# Designing a minibinder for a Bacteroidota cytidine deaminase

The target is cytidine deaminase from Bacteroidota.

Target sequence: MEKTFSFTYQSLVLDDLPKADGDLCRMALQTTHGSYAPYSQFEVGAALRLSNGETVTGANQENASYPCGTCAERTALNYARTVWPDVNIEAIAVAAMQQDTVTGTPPYPCGLCRQSLAEVEHRQGTPIRVMLVAADEVLVFSSAECLLPLAFHSTDGHF

Starting binder: GMLYEDLSGEIQAQYRAAMRELKRRLKALLARAKREGMSEEDVEEAAYRIMREILREYGAEDNPVFYRQMRLVIGADIFMFFQ

Predicted starting complex, target first:
Amino acid sequence: MEKTFSFTYQSLVLDDLPKADGDLCRMALQTTHGSYAPYSQFEVGAALRLSNGETVTGANQENASYPCGTCAERTALNYARTVWPDVNIEAIAVAAMQQDTVTGTPPYPCGLCRQSLAEVEHRQGTPIRVMLVAADEVLVFSSAECLLPLAFHSTDGHF
Amino acid sequence: GMLYEDLSGEIQAQYRAAMRELKRRLKALLARAKREGMSEEDVEEAAYRIMREILREYGAEDNPVFYRQMRLVIGADIFMFFQ
């Protein structure tokens, strides 16, 4: 028996987003200034909206030893999970700049960031809206699962 | 739409210079806005005036990439300033 996974996502104009989503995207854009990216020149910002009304931002922090670097998404996620471990994350916006330009290609998260989002989504039991800001569109996904179907997680609490 | 990546290297260099100038003038505008207690509407109007001046100075009034990118930066900076 064949099984199918499918999802839909939106491509919207930033100014047409609901206010809370547009504001989060602008936070992600601004927090790119907190990036430390001397090796790639790819400055990434992320902004989280939490269910308690808090927002958390993070920017990528590169390292000469690449495994020591941390992406913007994980920087924000780790802080939010440390400070508010029992609060759900409602949404994340991600933006990237290079050479003072918002990238034309949406800042698709790397596999490590997709798995990090998947873990939080699984633990909290509610979807995380994902918004990827590009120069002429914002991609909107209803959940992190859209970006990593069949993600590895501890099913039934067993390893 | 036309993207930054579609521009010639010469035009990309002009864009980067124009964007640096925009950032410089926006920083000065926001410093003034803090000192004078300017409203968000007045800051937005002034920021878009600065953008139009820069586009004229760099001969980029007909290039939608400059305009689109500058609007994104202005929007983000003003939003964060009034938070």

All structures and binding outcomes here are computed predictions, and none has been tested by experiment.

## The binder's N-terminal loop and helix 3

The first step is M2E. Next to the starting design, this variant is predicted to bind equally well. Neither Met2 nor Glu2, in the binder's N-terminal loop, makes steady contact with the target, and the starting design remains the current lead.

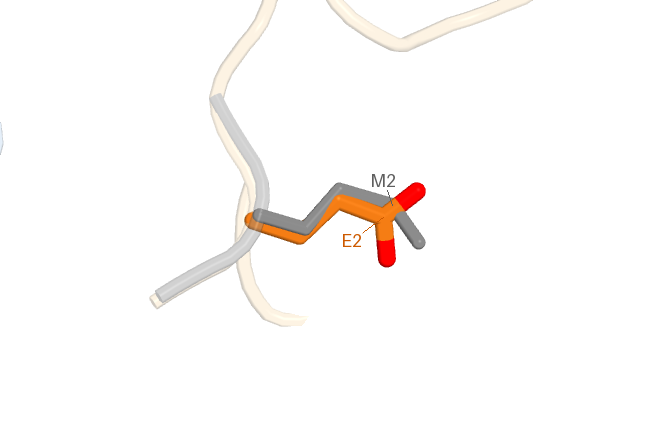
M2E, with no target residue near enough to draw; close-ups show old side chains in gray, new ones in orange and target residues in blue. In every panel, a dashed line is a polar contact in that particular model; a bond that most other predictions lack is treated as absent in the text.

With mutation G75E, predicted binding is enhanced, and the variant becomes the current lead. Glu75 in helix 3 only grazes the target's Arg26, as glycine did. Elsewhere, binder Tyr15 gains packing against target Asp100, and binder Gln69 a hydrogen bond to target Thr101. The benefit may be indirect, perhaps from replacing a flexible glycine within a helix.

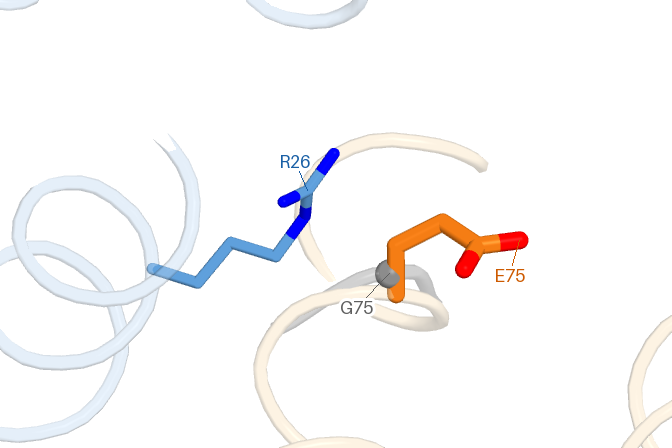
G75E beside target Arg26.

The binder is next altered by E75A, A76G and Q83F. Its predicted grip is greatly loosened. Ala75 now rests against target Arg26 and Phe83 against target Met27, but Gly76 gives up alanine's packing on Arg26. Both contacts gained with G75E vanish, as does the hydrogen bond from binder Glu5 to the backbone of target Gly104. The new glycine may weaken the helix, though its effect is not isolated.

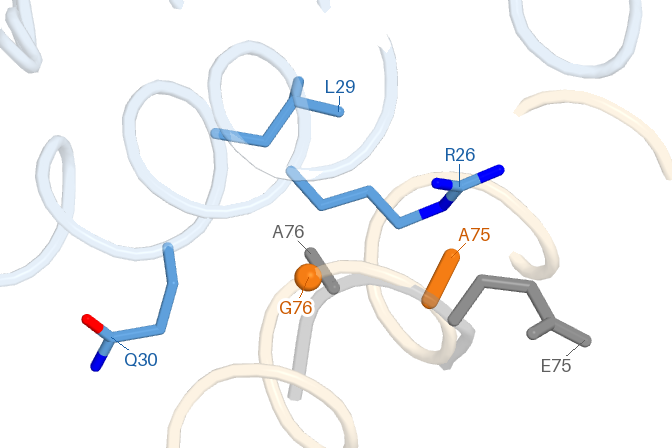
A76G and E75A with target Arg26, Leu29 and Gln30.

## The central face of helix 3

Next to the current lead, the R71M, L72M and A76V variant is predicted to bind far worse. In the lead, Arg71 forms a salt bridge with target Asp15, Leu72 sits against target Val102 and Ala135, and Ala76 meets target Arg26. Methionine cannot supply that salt bridge, but the variant's placement is too uncertain for its contacts to be read.

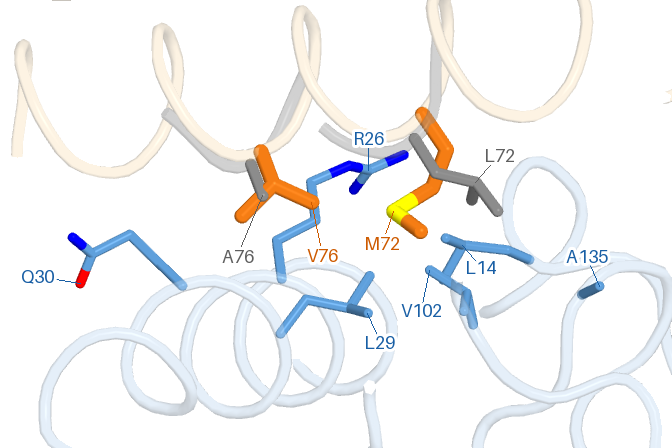
L72M and A76V, with the variant laid onto the earlier pose, near target Leu14, Arg26, Leu29, Gln30, Val102 and Ala135.

With R71K, F79Y and Q83Y, predicted binding is sharply diminished. Lys71 keeps the bridge to target Asp15, Tyr79 keeps phenylalanine's packing on target Asp23, Arg26 and Met27, and Tyr83 loses a faint touch on Met27. Binder Glu75 now lies close to Asp15, where like charges may repel, and the contacts gained with G75E disappear.

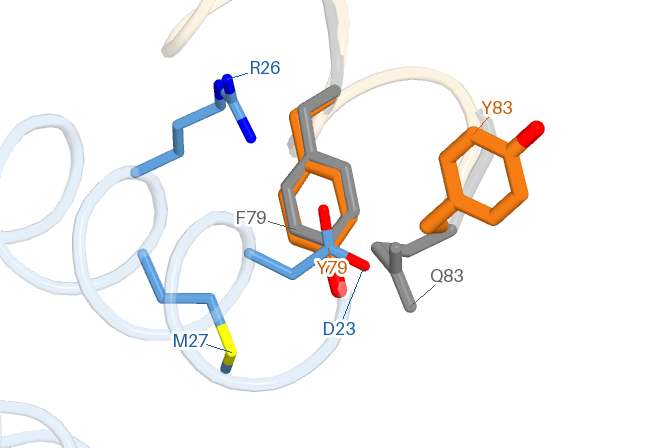
F79Y and Q83Y with target Asp23, Arg26 and Met27.

The binder is altered by L72Q alone. Its modelled grip is much loosened. Gln72 still meets target Val102 but trades packing on Ala135 for a hydrogen bond to its backbone, while binder Tyr15 stops packing on target Asp100. A polar amide apparently compensates poorly for leucine's fit in this nonpolar patch.

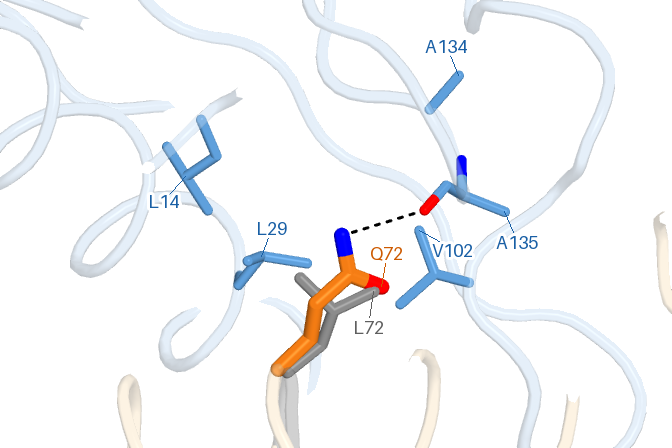
L72Q among target Leu14, Leu29, Val102, Ala134 and Ala135.

## Contacts with the target's Gln99–Gly104 loop

Compared with the current lead, the Y4L, E5A and F79H variant is expected to bind far worse. Leu4 still lies against target Thr101 but lacks tyrosine's hydroxyl and its hydrogen bond to target Gln99. Ala5 loses the bond to the target's Gly104 backbone, and His79 loses target Met27. The contacts gained with G75E also go, and no single loss can be blamed.

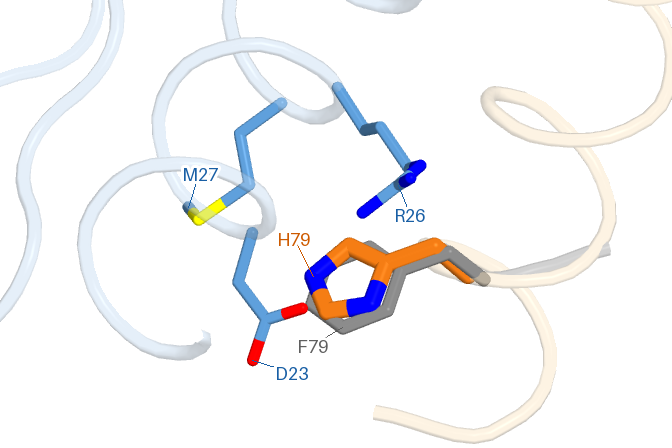
F79H with target Asp23, Arg26 and Met27.

With mutation L3I, predicted binding is diminished. Leucine packs against target Gly104, whereas isoleucine only brushes Gly104 and Asp136. Binder Tyr4 loses its bond to target Gln99, and Tyr15 its packing on target Asp100. Branching nearer the backbone may shift how the binder's loop sits.

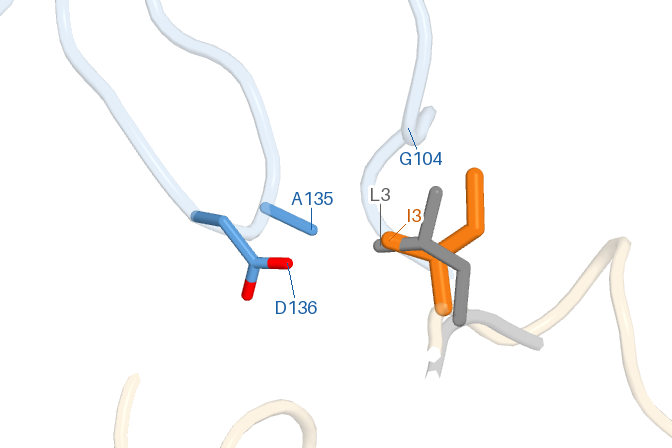
L3I near target Gly104, Ala135 and Asp136.

The binder is altered by R16Y and M80S. Its predicted grip is greatly loosened. Tyr16 in helix 1 keeps arginine's packing on target Gln99 and adds a hydrogen bond, while the small Ser80 keeps target Gln30 but loses Met27. Binder Tyr15 gains a bond to target Thr101, yet Tyr4, Glu5 and Tyr15 lose theirs to target Gln99, Gly104 and Asp100, respectively. The new bonds seem not to repay these losses.

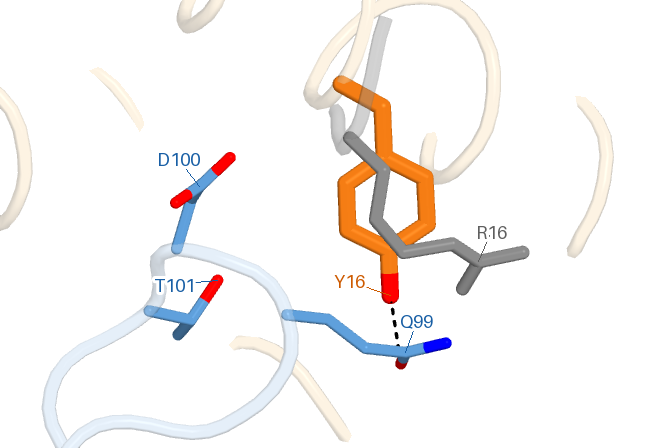
R16Y beside target Gln99, Asp100 and Thr101.

## Helices 1 and 3 and their outlying positions

Next to the current lead, the Y67R and F79V variant is predicted to bind better, and both mutations are carried forward. Binder position 67 has no steady target contact before or after. Val79 meets target Asp23, Arg26 and Met27 just as phenylalanine did. Binder Ala76 gains packing on target Leu29, and Tyr15 a hydrogen bond to target Thr101. The smaller valine may let helix 3 settle closer, although Arg67 could also contribute.

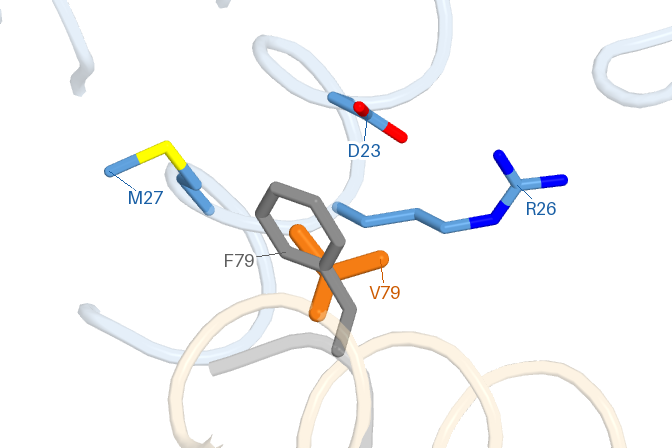
F79V with target Asp23, Arg26 and Met27.

With R16P, R71K and V73A, predicted binding is sharply diminished. Pro16 loses target Gln99 and may distort helix 1, Ala73 loses a marginal contact with target Met97, and binder Tyr4 releases target Gln99 and Thr101. Lys71 keeps its bridge to target Asp15. Binder Glu75 gains a salt bridge with target Arg26 but approaches Asp15, as in the earlier Lys71 variant.

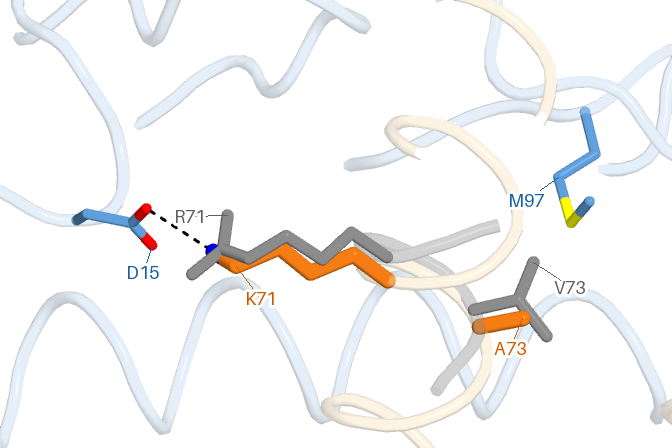
R71K and V73A with target Asp15 and Met97.

The binder is altered by M2E, I11E and M70F. Its predicted grip is tightened, and this becomes the current lead. None of these positions steadily touches the target before or after, and binder Tyr15 even loses its bond to target Thr101, so contacts do not explain the gain. M2E alone was neutral earlier, which points tentatively to the other two mutations.

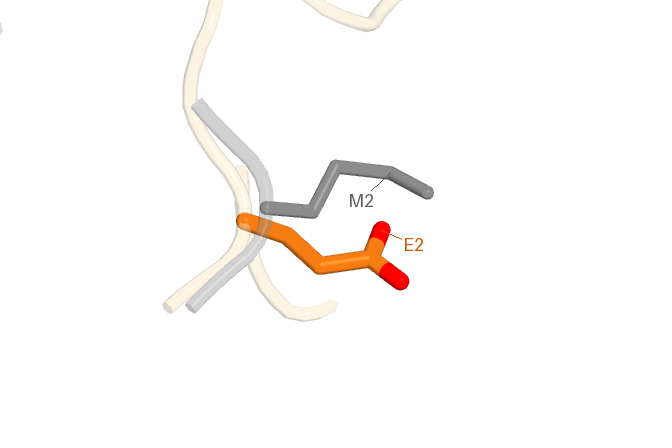
M2E, with no target residue close enough to be drawn.

## The leucine sites and their surroundings

Against the current lead, the L3I and R16F variant is predicted to bind worse. This time Ile3 packs against target Thr101 and Ala135 as well as Gly104, and Phe16 retains target Gln99. Binder Tyr15 regains its bond to Thr101, but binder Met19 loses target Asp100. Isoleucine at position 3 has now accompanied a decline with both looser and broader packing, so contact alone does not explain the preference.

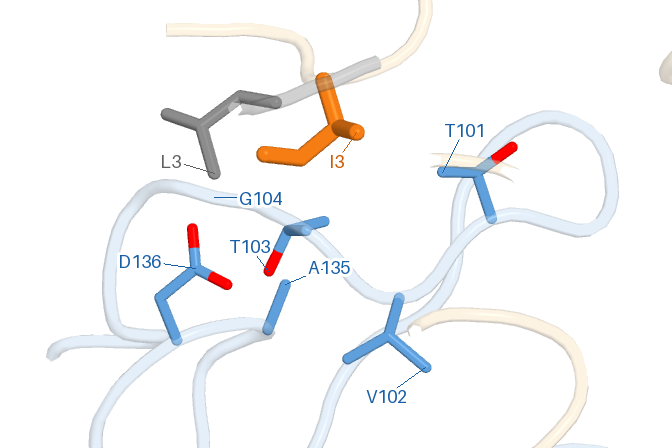
L3I with target Thr101, Val102, Thr103, Gly104, Ala135 and Asp136.

With L72F and A76R, predicted binding is greatly diminished. Phe72 keeps target Val102 and reaches Leu14 and Leu29, but leaves Ala135. Arg76 exchanges target Arg26 and Leu29 for His33 and Met97, forming salt bridges with target Glu43 and Asp100. Binder Tyr4 and Arg16 stop packing on target Gln99, and Tyr15 loses its bond to the Asp100 backbone. The bulkier pair may push the binder out of register.

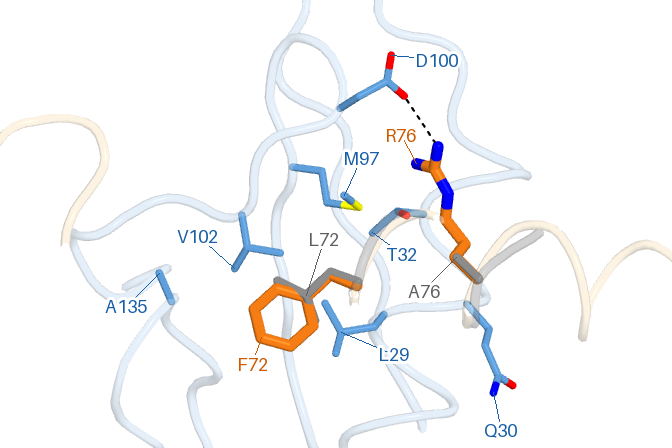
A76R and L72F, with the old binder laid onto the new pose, among target Leu29, Gln30, Thr32, Met97, Asp100, Val102 and Ala135.

The binder is altered by K23R, L72F and D77L. Its modelled grip is much loosened. Arg23 keeps the salt bridge to target Asp100 and adds a hydrogen bond to His33, while Leu77 packs on target Gln30, which aspartate only skimmed. Phe72 adds target Leu14 and Leu29 to leucine's partners. However, binder Ala76 loses Leu29 and Arg16 loses target Gln99. The ring may crowd the site, though it is never tested alone.

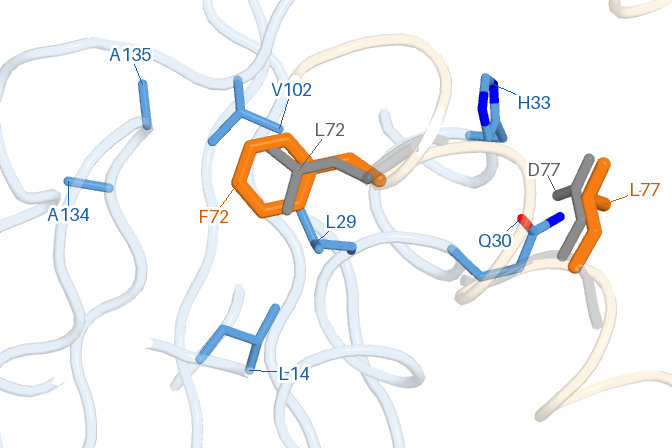
L72F and D77L with target Leu14, Leu29, Gln30, His33, Val102, Ala134 and Ala135.

## What the target wants

The best design carries M2E, I11E, Y67R, M70F, G75E and F79V. It is predicted to bind far better than the start, with a confidently modelled interface.

Final binder: GELYEDLSGEEQAQYRAAMRELKRRLKALLARAKREGMSEEDVEEAAYRIMREILREYGAEDNPVFRRQFRLVIEADIVMFFQ

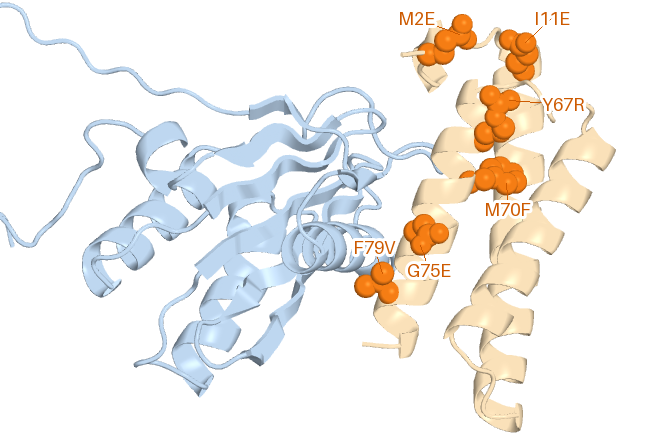
The final complex, with the target pale blue, the binder pale orange and side chains that differ from the start as orange spheres.

At the target's Gln99–Gly104 loop, the predictions favor binder Leu3 against Gly104, and hydrogen bonds from Tyr4 to Gln99, Tyr15 to the Asp100 backbone, and Gln69 to Thr101 and the Val102 backbone. Binder Arg16 and Met19 add packing, and Lys23 pairs with target Asp100.

Along helix 3, they favor Arg71 opposite target Asp15, and a medium-sized aliphatic Leu72 against target Val102 and Ala135, with binder Arg68 covering Ala135 and Asp136. Small Ala76 and nonpolar Val79 and Met80 line the target helix from Asp23 to Gln30, and glutamate is preferred to glycine at binder position 75.

The predictions disfavor glutamine at binder position 72 and isoleucine at 3. Less certainly, since the mutations come in groups, they disfavor an aromatic ring at 72, a polar side chain at 79, and replacing Arg16, Arg71 or Ala76. Extra contacts often accompany weaker predicted binding when existing ones are lost, whereas the gains come with mutations that leave the established interface largely intact.